# Changing a nanobody against an S24 family peptidase

The target is an S24 family peptidase from Sulfuriflexus, or possibly one domain of it. Its site consists mainly of strands, flanked by loops.

Target: MSGGCTSDVTEPFALQALGDSMEPEFEDGAIIIVDQAAPCGNGSYVVLDYQGETHFRQYVEEDGKKYMRPLNTAYETVELAEPFSVRGVVIQKYFKRKRTHYDWTTKEIAVARVTS

Starting nanobody: QVQLQESGGGLEQAGDSLRLSCAASGLTSSIYLDGWFRQAPGKEREFVAYIDGGDGITYYTNSVKGRFTISRDNAKNTVYLQMNSLKPEDTAVYYCARYVFDFSGGGLRSETYWGQGTQVTVSS

Modelled complex:
Amino acid sequence: MSGGCTSDVTEPFALQALGDSMEPEFEDGAIIIVDQAAPCGNGSYVVLDYQGETHFRQYVEEDGKKYMRPLNTAYETVELAEPFSVRGVVIQKYFKRKRTHYDWTTKEIAVARVTS
Amino acid sequence: QVQLQESGGGLEQAGDSLRLSCAASGLTSSIYLDGWFRQAPGKEREFVAYIDGGDGITYYTNSVKGRFTISRDNAKNTVYLQMNSLKPEDTAVYYCARYVFDFSGGGLRSETYWGQGTQVTVSS
């Protein structure tokens, strides 16, 4: 299968989060730094391509199935039953001059660390 | 324009320590991320560690956590990778990189600078 949570070894890049589907953690207009080299796993915040569209979601693995989940509960979680590709994992957020780090490489649950 | 120069590679025995340096010249951005990558023969280049240029928060790949430490000396504009408890699996060319992000001017721009690499060989 061509789907899965994999990252290419390429350069980190920046995107602007638009809309409210990842609120409250990712505010509309926040800048996210997405790392293509970072390992991607259950609970990671990812930018992925699915069925011709790019999505910013939480990647979830549950009971042998894979999902993309918005953090805003007004939006629905979608099963990734067809092939998809992960562009990268969010490692930083910039919003209103604040920097948040997402440390997905430890054994601890990824915890946002805000610095200014 | 940023230029990066690695140094400190060499031949070591398993269990030894080695410190790599990455001297940077030219720094104009307030937002950047410095990192180390490595590439073993026949394998893809892999992430080792990052350090944030502003607040110094670090990130590590799981296989080096607890053994390697990335650090930065701002006065010397130099990034280090302290490699302890070396294993033969650490044998690779180590590259430093700087990712510079510019959000001014209404756009999102990024630029990546790479060093030339330094060889680390660990024998059992």

Every structure and outcome here is a computed prediction that no experiment has verified. Numbering is sequential along each chain, and all changes are in the binder.

## Variant 1: I57Y and L108I

I57, in CDR2, rests against target H101, while L108, in CDR3, covers target A14, L15, Q16 and I31. Would these changes make the predicted binding stronger or weaker?

Result: Stronger, and both are carried forward. Y57 keeps target H101, reaches A110 and hydrogen-bonds to D103, while I108 covers much the same patch as before. The ring's longer reach may help, but neither change is tested alone.

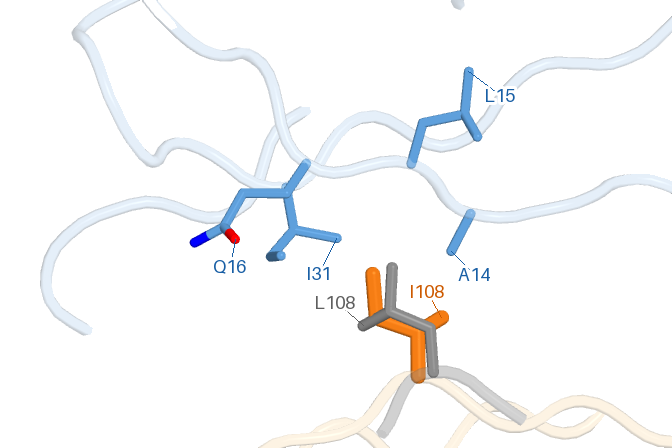
L108I beside target A14, L15, Q16 and I31, with the old side chain gray, the new one orange and target residues blue. Each close-up shows one of several predicted models, with close polar atoms joined by dashes; the text goes by what most predictions agree on, which may be fewer bonds.

## Variant 2: Y50I and D52G

In CDR2, Y50 hydrogen-bonds to target D35 and touches I91. D52 forms a salt bridge with target R99, hydrogen-bonds to Q92 and touches H101. How does the variant's predicted binding compare with the best design so far?

Result: It is far worse, with no reliable placement on the target. Neither new side chain can supply those polar bonds, although their separate costs are unknown.

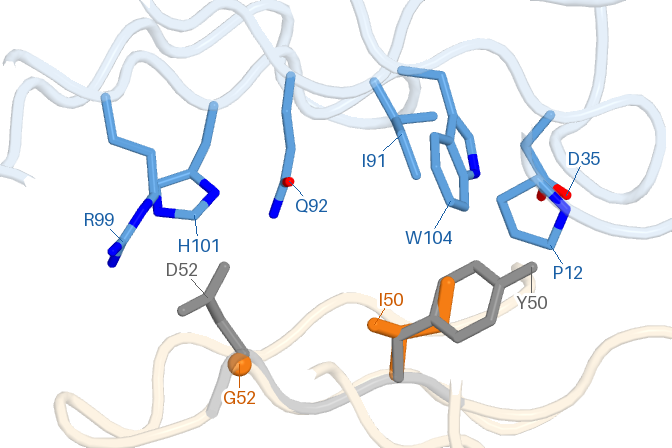
Y50I and D52G, overlaid on the earlier pose, near target D35, Q92 and R99.

## Variant 3: T58H

T58, in CDR2, only grazes target D103. Claim: this variant and the best design so far have about equal predicted binding. True or false?

Result: False; it is worse. H58 is just as peripheral. Binder Y59 gains contact with target D103 and binder D55 loses some with target R99, but the cause is unclear.

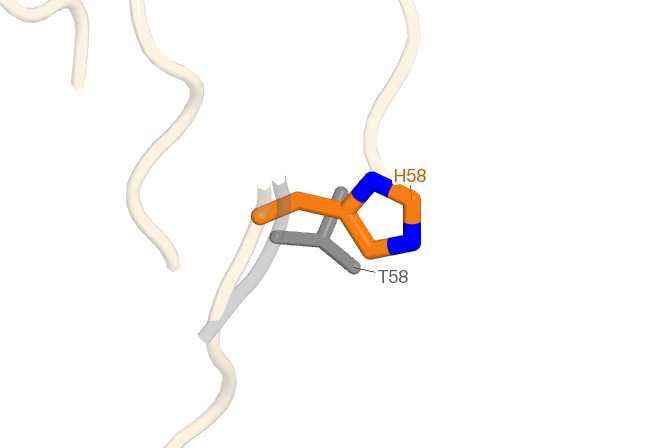
T58H, with no target residue near enough to draw.

## Variant 4: D52Y

D52 sits among target Q92, R99 and H101. With tyrosine here, would you expect a stronger or weaker binder?

Result: Much weaker in the prediction, which finds no convincing pose. A bulky, neutral ring cannot replace the salt bridge and probably crowds this polar spot.

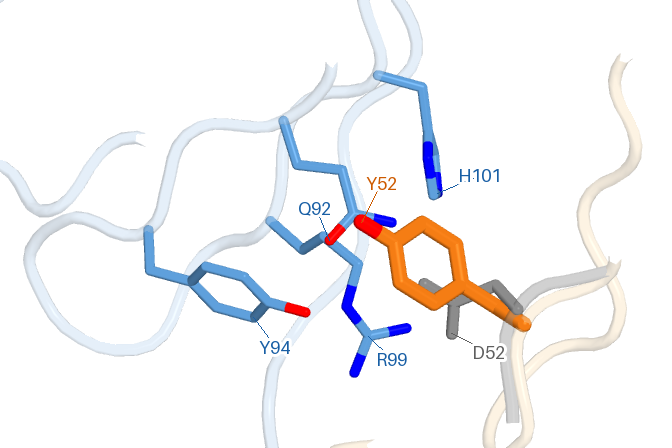
D52Y, overlaid on the earlier pose, near target Q92, Y94, R99 and H101.

## Variant 5: F103S

F103, in CDR3, lies against target I31 and Y94. Following the change to serine, how does predicted binding compare?

Result: It is worse. S103 keeps only target I31, and binder D55 loses its salt bridge to target R99. Serine is probably too small and polar to cover this hydrophobic patch.

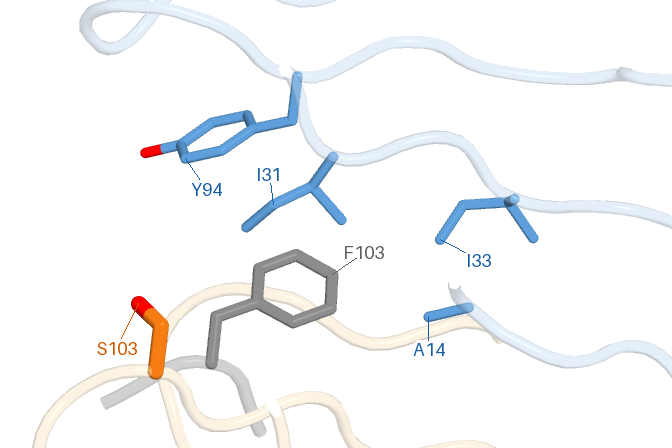
F103S beside target A14, I31, I33 and Y94.

## Variant 6: Y99F

Y99, in CDR3, sits against target E11 and P12. Claim: removing its hydroxyl leaves predicted binding about the same. True or false?

Result: False; it improves, and F99 joins the best design so far. The contacts are unchanged and do not explain the gain. Perhaps the hydroxyl was costly to bury without a good partner.

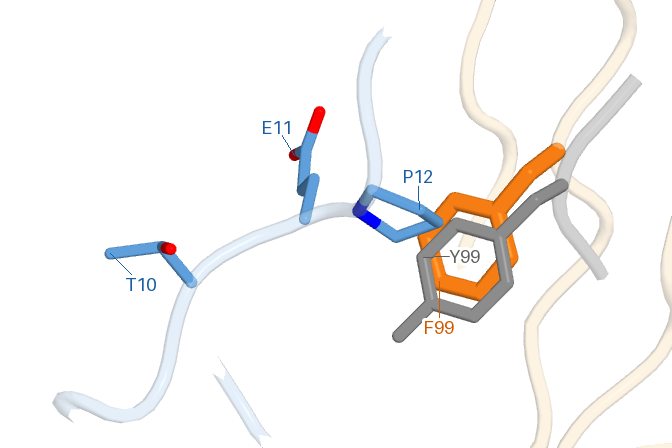
Y99F beside target T10, E11 and P12.

## Variant 7: F99L

The ring of F99 now meets target E11 and P12. Would leucine make the predicted binding stronger or weaker?

Result: Weaker. L99 touches both residues, but binder T112 loses its hydrogen bond to target E11, and binder F101 loses target A14. A flat ring may support the surrounding CDR3 better.

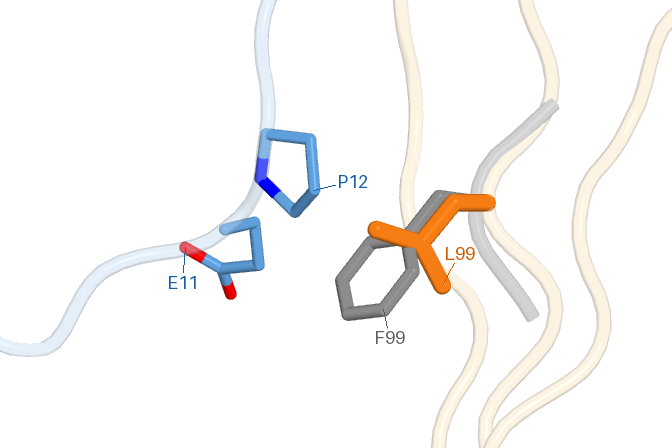
F99L beside target E11 and P12.

## Variant 8: D55Q and F99L

D55, in CDR2, forms a salt bridge with target R99, hydrogen-bonds to H101 and touches A112. Binder F99 contacts target E11 and P12. How does the variant's predicted binding compare with the best design so far?

Result: It is far worse, and no dependable pose emerges. F99L alone costs less, so losing the negative charge at 55 probably adds to the damage.

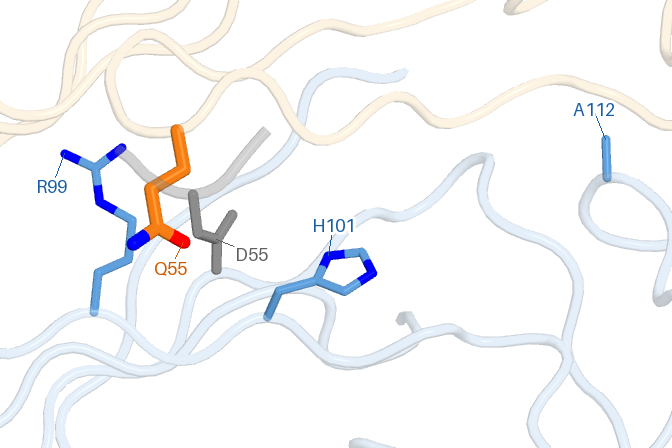
D55Q beside target R99, H101 and A112.

## Variant 9: F99R

Binder F99 lies against target P12 and the acidic E11. Claim: arginine here gives about equal predicted binding. True or false?

Result: False; it is far worse, even though the arginine keeps both contacts and forms a salt bridge with target E11. That bridge probably cannot repay the cost of replacing a nonpolar ring with a partly buried charge.

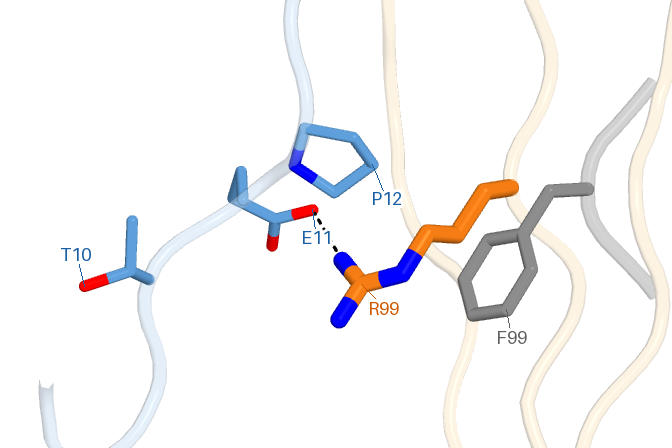
F99R beside target T10, E11 and P12.

## Variant 10: I31T

Binder I31, in CDR1, leans on target Y94. Would threonine make the predicted binding stronger or weaker?

Result: Neither; it is comparable, and isoleucine stays. T31 still touches target Y94, suggesting that a smaller branched side chain suffices.

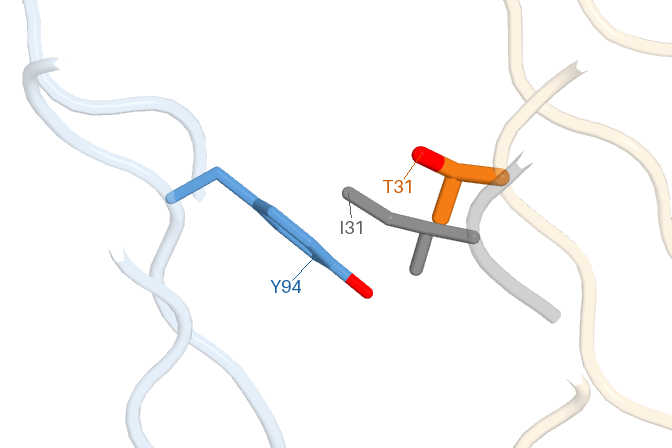
I31T beside target Y94.

## Variant 11: Y57F

In the best design so far, Y57 contacts target H101 and A110. Following the change to phenylalanine, how does predicted binding compare?

Result: It is comparable, and tyrosine stays. F57 keeps target H101 but loses A110, so neither that contact nor the hydroxyl seems essential.

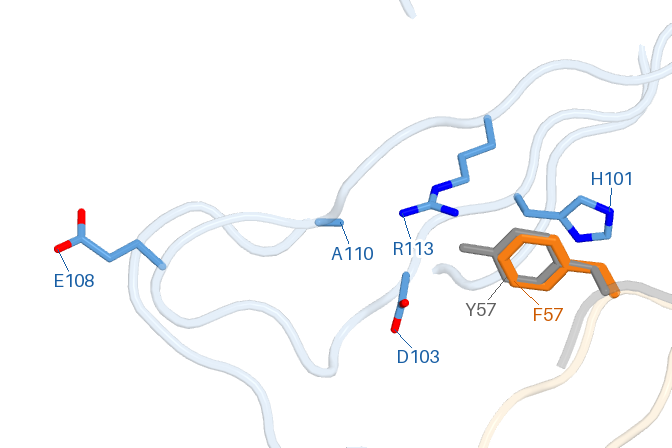
Y57F near target H101, D103 and A110.

## Variant 12: F103N

Binder F103 spans target I31 and Y94. Claim: asparagine here leaves predicted binding about equal. True or false?

Result: False; it is worse. As with serine, contact with target Y94 disappears, as does the salt bridge from binder D55. The ring may both cover the patch and steady the wider interface.

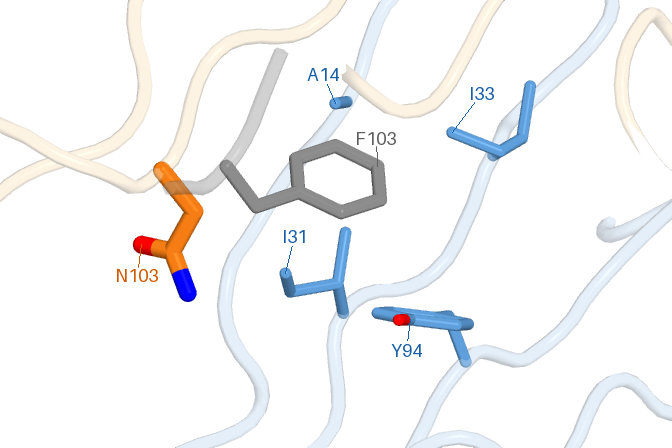
F103N beside target A14, I31, I33 and Y94.

## Variant 13: I31L and D55G

Binder I31 touches target Y94, while binder D55 engages target R99, H101 and A112. Would these changes make the predicted binding stronger or weaker?

Result: Much weaker. L31 keeps target Y94 and reaches R99, but G55 makes no lasting contact, and binder Y59 loses its hydrogen bond to the backbone of target I91. The missing aspartate is the likelier cause, though neither change is isolated.

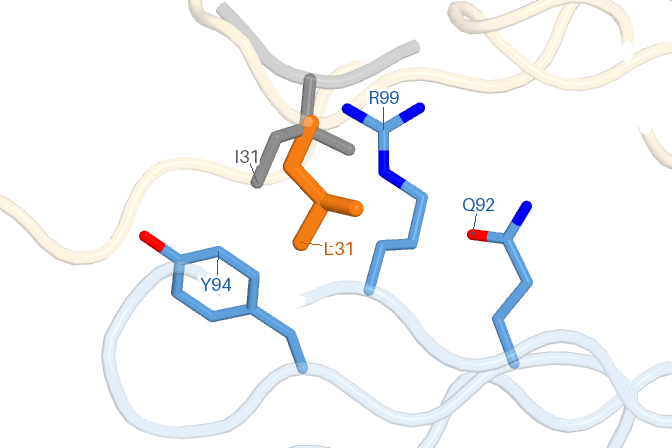
I31L beside target Q92, Y94 and R99.

## Variant 14: L33Q

L33, in CDR1, only brushes target P12, I91 and Q92. With glutamine here, how does predicted binding compare?

Result: It is far worse. Q33 hydrogen-bonds to target Q92, but binder D52 and D55 lose packing against target R99, and the D55 salt bridge breaks. Leucine may provide nonpolar support that positions CDR2.

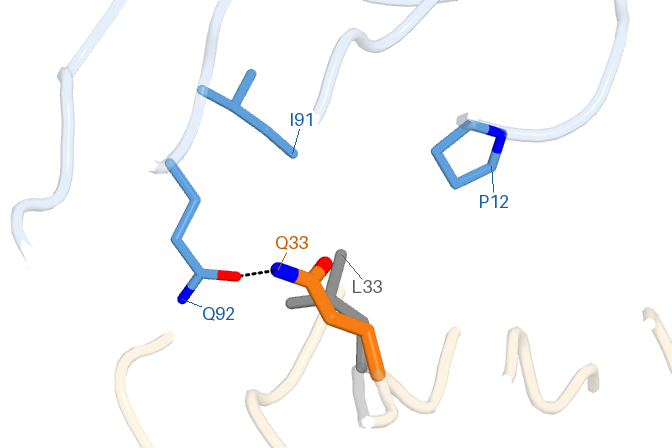
L33Q beside target P12, I91 and Q92.

## Variant 15: L33T and T112H

L33 lightly touches target P12, I91 and Q92, and T112, in CDR3, hydrogen-bonds to target E11. Claim: this variant and the best design so far have about equal predicted binding. True or false?

Result: False; it is far worse. H112 keeps the bond to target E11 and T33 gains one to Q92, but binder D52 and D55 again lose packing against target R99. The resemblance to L33Q points toward position 33, without clearing T112H.

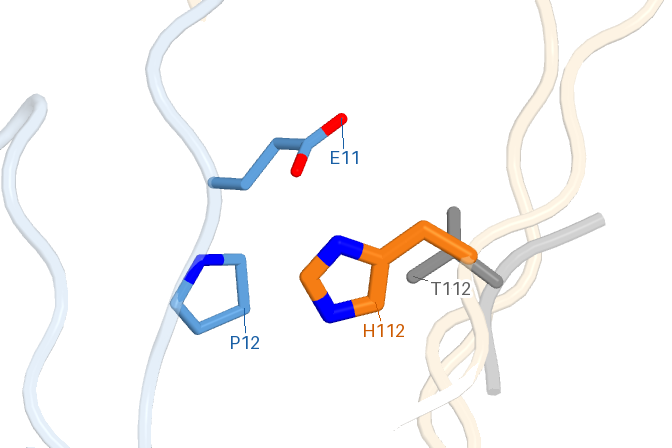
T112H beside target E11 and P12.

## Variant 16: G54S and I108F

G54, in CDR2, makes only slight contact with target R99, while I108 covers target A14, L15, Q16 and I31. Would these changes make the predicted binding stronger or weaker?

Result: Weaker. S54 hydrogen-bonds to target R99, but F108 loses target A14 and L15, and binder F103 loses target Y94. The ring may fit poorly, or serine may strain the CDR2 turn.

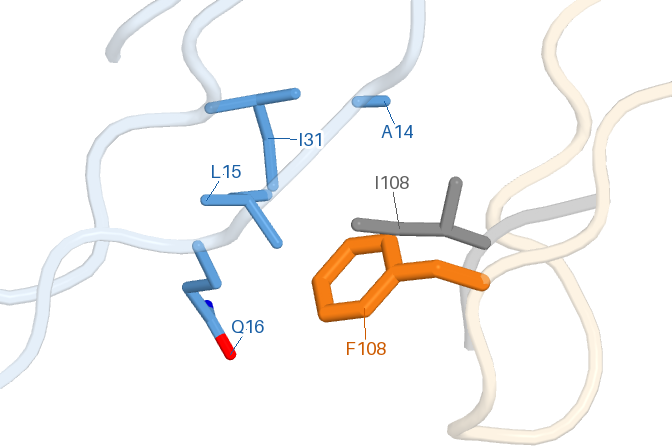
I108F beside target A14, L15, Q16 and I31.

## What this target wants from a binder

The best design overall is variant 6, carrying I57Y, Y99F and L108I. Its predicted binding is far better than that of the start, with moderate confidence in the modelled interface.

Final nanobody: QVQLQESGGGLEQAGDSLRLSCAASGLTSSIYLDGWFRQAPGKEREFVAYIDGGDGYTYYTNSVKGRFTISRDNAKNTVYLQMNSLKPEDTAVYYCARFVFDFSGGGIRSETYWGQGTQVTVSS

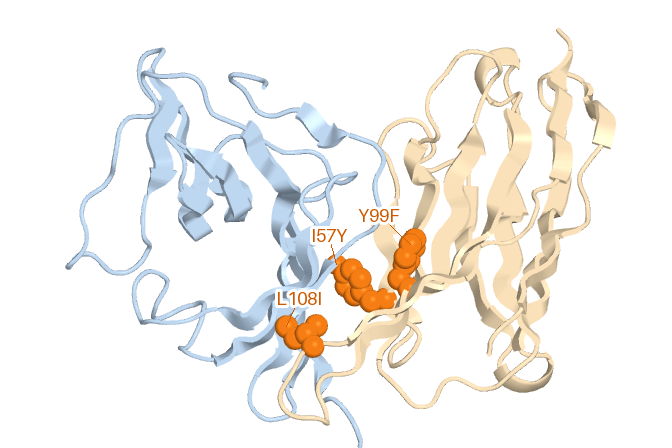
The final complex, with the target pale blue, the binder pale orange and the changed side chains as orange spheres.

In CDR2, the predictions favor aspartates at 52 and 55, facing target R99 and H101, and either tyrosine or phenylalanine at 57. Binder Y50 bonds to target D35, and binder Y59 to target Q92, H101 and the I91 backbone, although neither tyrosine is tested alone.

In CDR3, they favor nonpolar coverage: phenylalanine at 99 against target E11 and P12, and at 103 against target I31 and Y94. Binder F101, never varied, and I108 cover the strand around target A14. Binder position 31 tolerates threonine, whereas L33 and T58 are best kept despite their light contacts.

The predictions argue against removing either aspartate, putting small polar residues at 103, or placing polar ones at 33. A new hydrogen bond or salt bridge is not enough when it comes at the expense of nonpolar packing.